# Antibody Fv substitutions against a Bacillaceae DUF4440 domain-containing protein

The target was a DUF4440 domain-containing protein from Bacillaceae.

Target sequence: METALEKHLYQLETKLLEGEVRKSATSLNELLADDFLEFSSTGKAYGKEHVLKRLPGEDDPGFLLDDFHCTPLSPESAMTSFRIYIQKTDKHSLRTSVWKRTDGKWQMTFHQGTMIGD

Starting Fv, with each chain numbered sequentially: VH: QVQLVQSGAEVKKPGSSVKVSCKASGYNFRKYTLHWVRQAPGQGLEWMGEILPLINKIDYNQRFKGRVTITADESTSTAYMELSSLRSEDTAVYYCARLLYSNDENDVIWGQGTLVTVSS VL: DIVMTQTPLSLSVTPGQPASISCRSSQSLVDDYANTLLHWYLQKPGQSPQLLIYEVSNRASGVPDRFSGSGSGTDFTLKISRVEAEDVGVYYCMQDLGVPDTFGQGTKLEIK

Folding the sequences together gives this model.
């Protein structure tokens, strides 16, 4: 059973994978919290400014999202989990994001991916 | 415009500590990772660690095994690297650097370097 | 740690001649977003290092087009099509995919 929150966060997660959104500082600023944090699979940490500078210059790697699930944590927070396939590298990963509602808007505060080993 | 200015050269005895400062100007200090890299005389570059001040995320090269402490003071836009239990092989030029973010090569700025000499 | 191996460790080149520097990584440098995080720095005598090439093949602003980078996976090459006197220094490949960041040993380029 899908909740309204689950459908909404699914739409936001897929929006972040769109090439037009990833090239738009305005869209990224709306979707990412100011304290956004990302851990890479190789142990690096990145904040919002790093993402805002990097994403517009990236080629579209061809993200396909599957197995989406939303776990509400509080009235103002939720965790999403899903699988990502990257067409450019033929790689799969499991992803987790934490979303927080601030001033009526949901923004991503955390993202981490775990590469699925070969 | 964008600058990283380091503290001056130091001469230290084995077993002591050194703390090198790196004053940043011309950019939003808290939003960019700042790195420390050293270069022994006639040798290559060796990465020591990094700090992202925004979230106080600090990573160290395990080679130094707890001898390095990296900190940042956002109020003064200054990062610090302290190396303890100094040995003669720690004689090197120590750089602070803001390194590459993938779509803006102008993010790469190196400090002028700080010579630390460890001698008995 | 990701080991970066450069060859040769030194080059002596007549002005106007080409130069080629190889860099091999102990593992793939491809990140979570399909970028390859291999960079080249030049350290001129008495100077701090400066960025030359980023993400394999992108020249930094102000870098002449006689410099080119190529490669994929674990094998990378920096080429200078026609070496000039101002190219003297030590060239380093570098990865920032994982912790720690690591550099190659350096390749010292000299003019004959």

All structures here were computed, and every effect on binding is a prediction rather than a measurement.

## Light N35F

Light N35F, in CDR-L1, left predicted binding essentially unchanged from the template, meaning the best design so far, here the starting Fv. The asparagine had hydrogen-bonded to target E58 and rested against it. Phenylalanine gave up that bond but lay against target R54, G57 and E58. Among the shifts nearby, light D31 gained a salt bridge to target R54. The new contacts may have offset the lost bond, and the substitution was not kept.

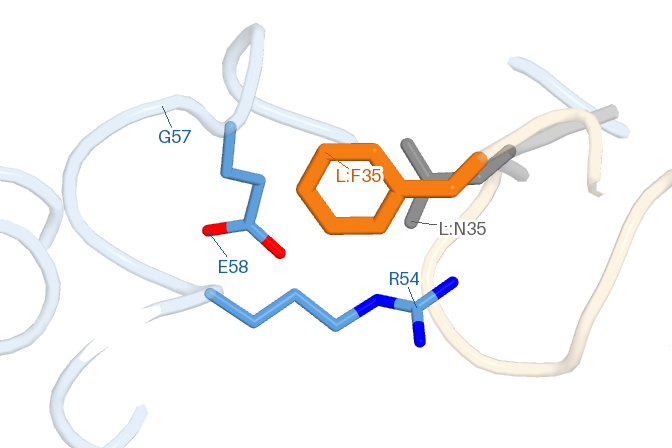
Light N35F is shown with target R54, G57 and E58, with the old side chain in gray, the new one in orange and target residues in blue. Only one of the repeated predictions is pictured each time, with dashes for its possible hydrogen bonds; the text goes by what most predictions agree on, which may be fewer bonds.

## Light A34G

With light A34G, predicted binding again stayed about the same. This CDR-L1 alanine had sat against target K88, whereas glycine only grazed target K88 and T89. Next door, light Y33 gained a hydrogen bond to target R95. The methyl group apparently contributed little, or its loss was compensated. The starting Fv remained the template.

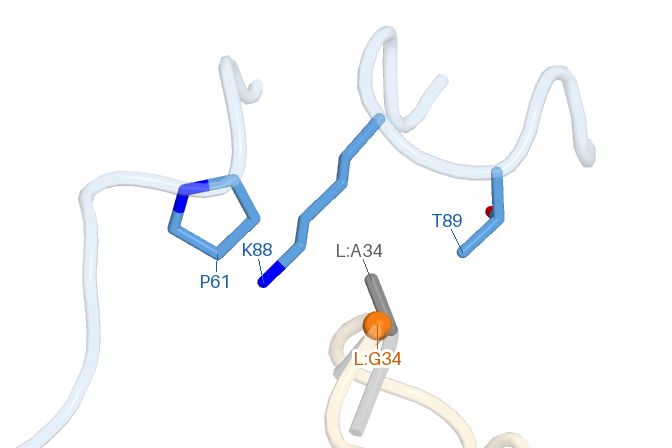
Light A34G is shown beside target P61, K88 and T89.

## Light D101I

Predicted binding was reduced by light D101I in CDR-L3. The aspartate had formed a salt bridge with target K44, and the isoleucine design could not be placed on the target with confidence. A hydrocarbon side chain cannot pair with the charge of a lysine, so losing the bridge was a plausible cause, even though heavy E50 offered that lysine a second partner. The aspartate was retained.

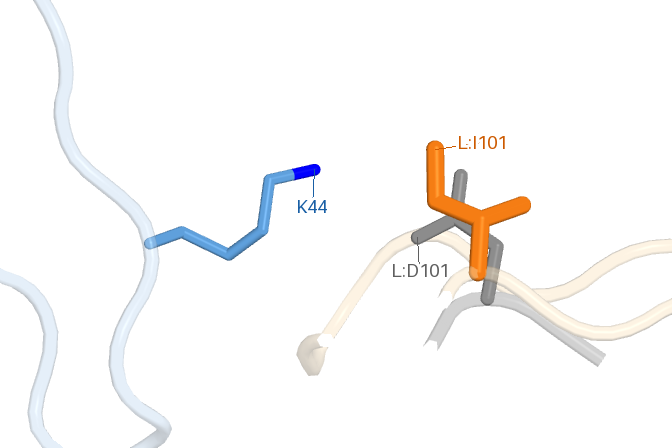
Light D101I is shown with target K44.

## Light A34L

Light A34L greatly reduced predicted binding and was discarded. Alanine had touched target K88, but the leucine design gave no reliable model of the complex. Since glycine had been tolerated here, the likeliest reading was that this part of CDR-L1 had room only for a small residue.

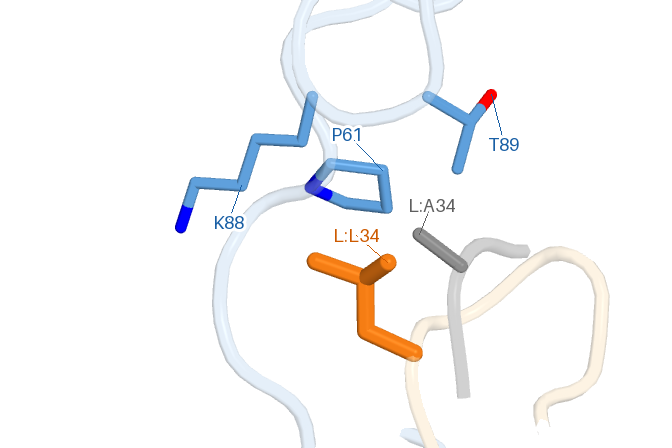
Light A34L is shown near target P61, K88 and T89.

## Heavy L52F

Heavy L52F, in CDR-H2, improved predicted binding. Leucine had made only glancing contact with target A45 and G47. Phenylalanine lay across target A45, Y46 and G47, where a strand runs into a loop. Alanine and glycine leave the backbone relatively exposed, and a broad, flat ring probably covered that surface more fully than leucine could. This design became the template.

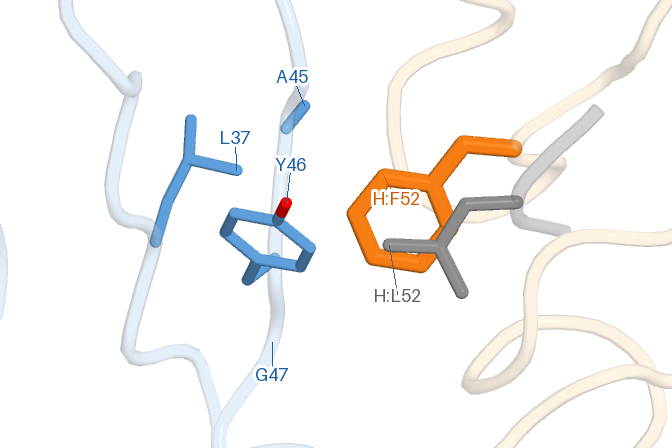
Heavy L52F is shown with target L37, A45, Y46 and G47.

## Heavy I55L

The design carrying heavy I55L, also in CDR-H2, had reduced predicted binding. Isoleucine had contacted target L37, and leucine reached both target L37 and F39. Elsewhere, heavy Y32 and Y101 gained hydrogen bonds but lost their packing against target E49 and R54, respectively. These mixed changes did not explain the decline. The template kept its isoleucine.

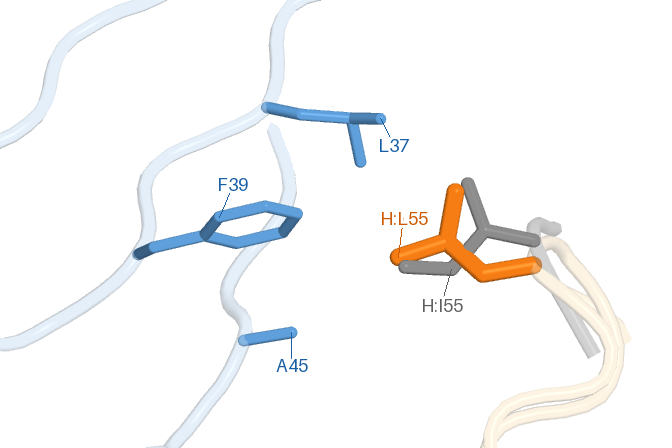
Heavy I55L is shown beside target L37, F39 and A45.

## Heavy K31N

Heavy K31N in CDR-H1 made no appreciable difference to predicted binding. Lysine had leaned on target E49 without forming a salt bridge, and asparagine hydrogen-bonded to the same glutamate. Trading one modest polar-residue contact for another seemed to be an even exchange, and the substitution was not carried forward.

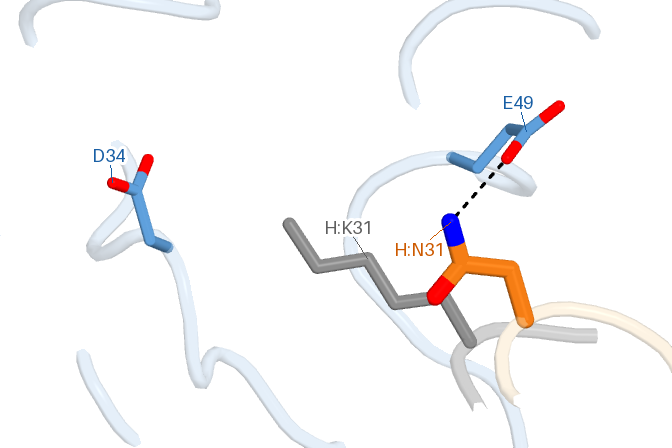
Heavy K31N is shown with target D34 and E49.

## Heavy T33F/F52V

Predicted binding was sharply reduced by heavy T33F/F52V. In the template, heavy T33 of CDR-H1 had scarcely reached target A45, while heavy F52 covered target A45 through G47. No dependable binding arrangement emerged for the new design. Valine probably gave up the ring's coverage, and a phenylalanine at heavy position 33 may have crowded the site, but the two effects could not be separated. Neither substitution was kept.

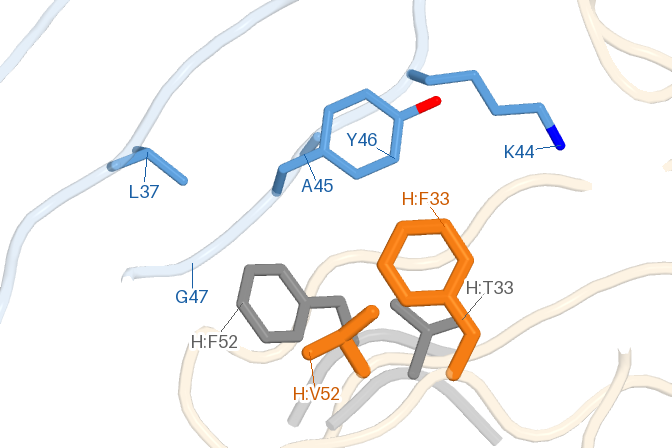
Heavy T33F/F52V is shown with target L37, K44, A45, Y46 and G47.

## Light N35Y/L97F

Together, light N35Y/L97F improved predicted binding. In CDR-L1, tyrosine exchanged the asparagine's hydrogen bond to target E58 for packing along target R54, L55 and P56, a loop whose aliphatic surfaces can suit an aromatic ring. In CDR-L3, phenylalanine preserved both of leucine's contacts with target T42: the packing and a hydrogen bond from the binder's backbone.

The neutral result for light N35F on an earlier template suggested that a ring there was not enough by itself. The gain could have come from the tyrosine, the larger residue at light position 97, or both. The pair entered the template.

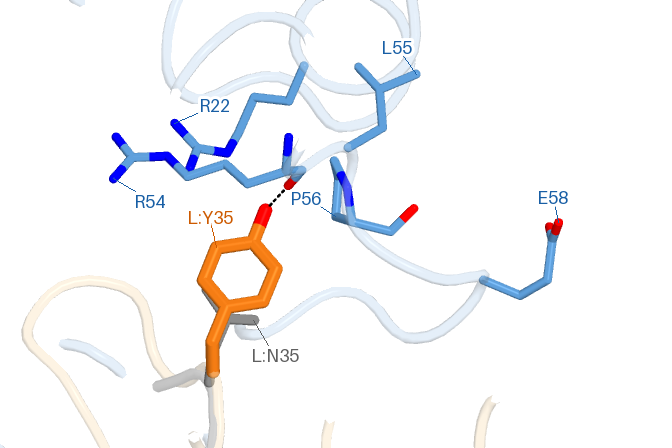
Light N35Y is shown with target R22, R54, L55, P56 and E58.

## Heavy Y32H/light Y33F

Predicted binding improved with heavy Y32H/light Y33F. In CDR-H1, histidine kept the hydrogen bond and packing that tyrosine had made with target E49. The contacts changed more in CDR-L1. Light Y33 had hydrogen-bonded to target E38 and H111 and lain against target E38, R54 and F63. Without the hydroxyl, the ring settled against target L17, E38 and H111, and its backbone hydrogen-bonded to target R22.

Elsewhere, heavy I55 gained contact with target F39, while heavy D104 lost its salt bridge to target K53 and heavy F52 its contact with target G47. The interface may have found a better overall fit, though neither substitution could be credited alone. Both were carried into the template.

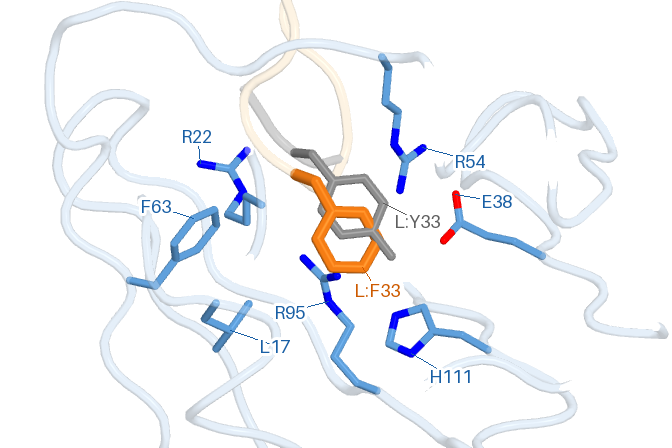
Light Y33F is shown among target L17, R22, E38, R54, F63, R95 and H111.

## Heavy I55W/light D32S

Combining heavy I55W/light D32S reduced predicted binding severely. Heavy I55 had fitted against target L37 and F39. Light D32, in CDR-L1, had hydrogen-bonded to both the side chain and backbone of target S41, touched target M115, and bonded through its own backbone to target R95. The new complex was too uncertain to interpret. Tryptophan may have been too large for the hydrophobic patch, or serine too short to reproduce the aspartate's bonds. The template stood.

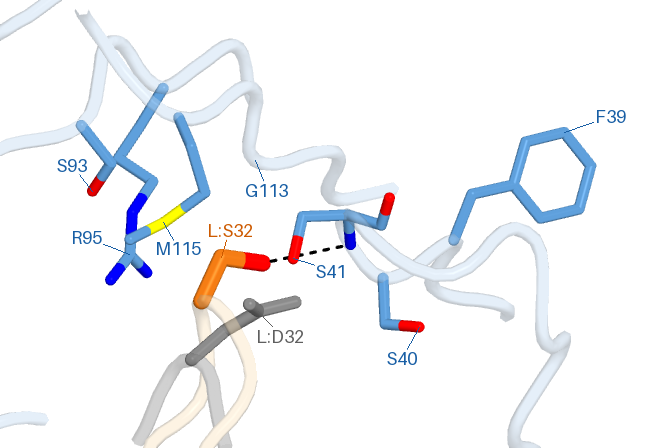
Light D32S is shown with nearby target residues, including S40, S41, R95 and M115.

## Light D31Y/F33D

Light D31Y/F33D, both in CDR-L1, brought a large reduction in predicted binding. Light D31 had only brushed target I86, whereas light F33 had nestled against target L17, E38 and H111. The design had no trustworthy placement on the target. Replacing the ring with aspartate would remove packing and could put a negative charge beside target E38, although the added tyrosine might also have interfered. The pair was dropped.

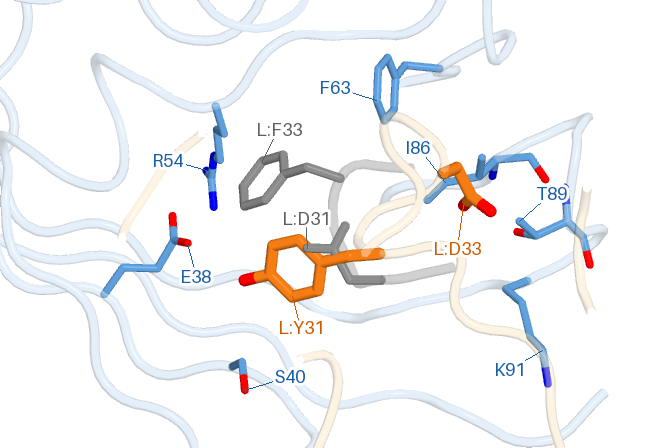
Light D31Y/F33D is overlaid on the template's pose, with target residues including E38, R54, F63 and I86.

## Heavy S102W/light D96Y

For heavy S102W/light D96Y, predicted binding was greatly reduced. The CDR-H3 serine had contacted target K53, and tryptophan spread across target H50, K53 and R54. The CDR-L3 aspartate had hardly met target K44 and Y46, while tyrosine pressed against both.

Meanwhile, heavy F52 lost contact with target Y46, and heavy K57 with target A45. The added bulk may have unseated CDR-H2, and removing an acid near target K44 may also have been costly. Neither substitution was adopted.

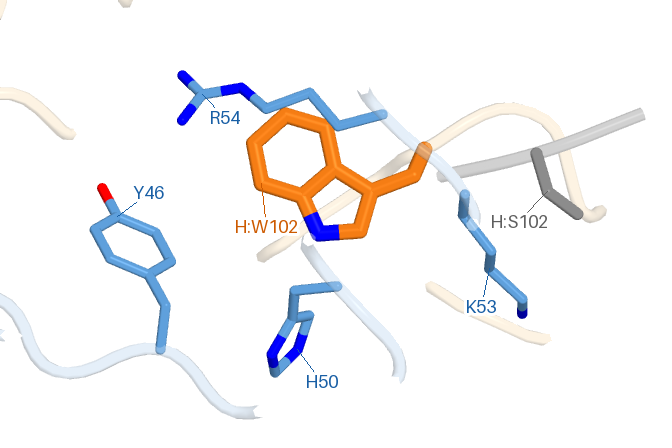
Heavy S102W is shown with target Y46, H50, K53 and R54.

## Heavy F52I

Heavy F52I strongly reduced predicted binding and was not kept. Phenylalanine had covered target A45 and Y46, but isoleucine only skimmed target Y46 and G47. Its CDR-H2 neighbors suffered too: heavy I55 lost contact with target F39, and heavy K57 lost a hydrogen bond to the backbone of target G43. In line with the leucine and valine designs, this suggested that the aromatic ring helped seat the loop in a way that smaller aliphatic side chains did not.

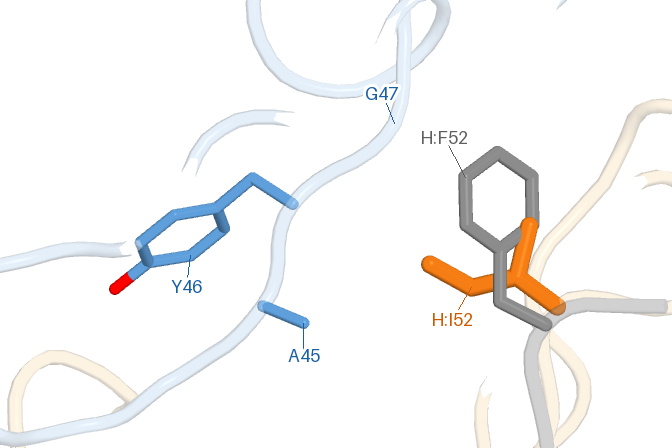
Heavy F52I is shown with target A45, Y46 and G47, with the template binder overlaid on the new pose.

## Heavy Y32H/L52F and light Y33F/N35Y/L97F

The best design overall carried heavy Y32H/L52F and light Y33F/N35Y/L97F. Its predicted binding was greatly improved over the starting Fv, and its interface was modeled with confidence.

Final sequence: VH: QVQLVQSGAEVKKPGSSVKVSCKASGYNFRKHTLHWVRQAPGQGLEWMGEIFPLINKIDYNQRFKGRVTITADESTSTAYMELSSLRSEDTAVYYCARLLYSNDENDVIWGQGTLVTVSS VL: DIVMTQTPLSLSVTPGQPASISCRSSQSLVDDFAYTLLHWYLQKPGQSPQLLIYEVSNRASGVPDRFSGSGSGTDFTLKISRVEAEDVGVYYCMQDFGVPDTFGQGTKLEIK

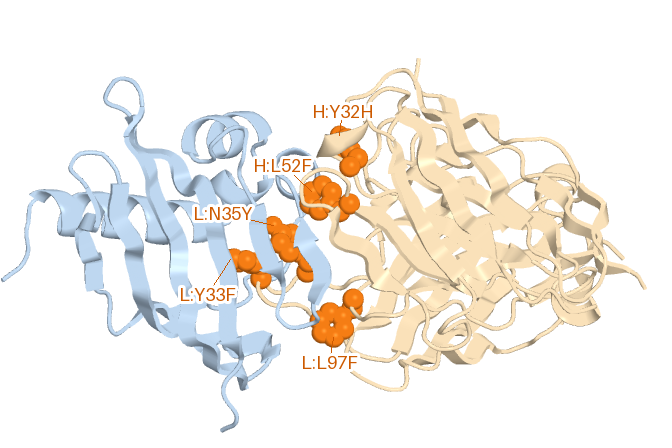
The whole final complex is shown with the target in pale blue, the binder in pale orange and the side chains that differ from the start as orange spheres.

## What the predictions favored

Along target K44 to Y46, the predictions favored an aromatic ring with acidic partners nearby. Phenylalanine at heavy position 52 was the only gain traced to a single substitution. Heavy E50 and light D101 both paired with target K44, though only the latter was tested. Beside them, isoleucine at heavy position 55 suited target L37 and F39 better than leucine did.

In the light chain, the favored design set F33 against target L17, E38 and H111, Y35 along target R54 to P56, and F97 on target T42. Heavy H32 supplied a hydrogen bond to target E49. These four residues arrived in pairs, so their individual worth remained unresolved. The design also held light D32 in a hydrogen-bond network with target S41, heavy D107 in a salt bridge with target K53, and a small residue at light position 34.

The predictions disfavored smaller aliphatic residues at heavy position 52, leucine at light position 34 and a hydrophobic replacement for light D101. On the less direct evidence of paired substitutions, they also argued against losing light D32, making light position 33 acidic, or adding large aromatics at heavy positions 33, 55 and 102 or light positions 31 and 96. Added contact area helped in some places, but preserving the existing fit around the target's K44 to Y46 strand appeared to matter more.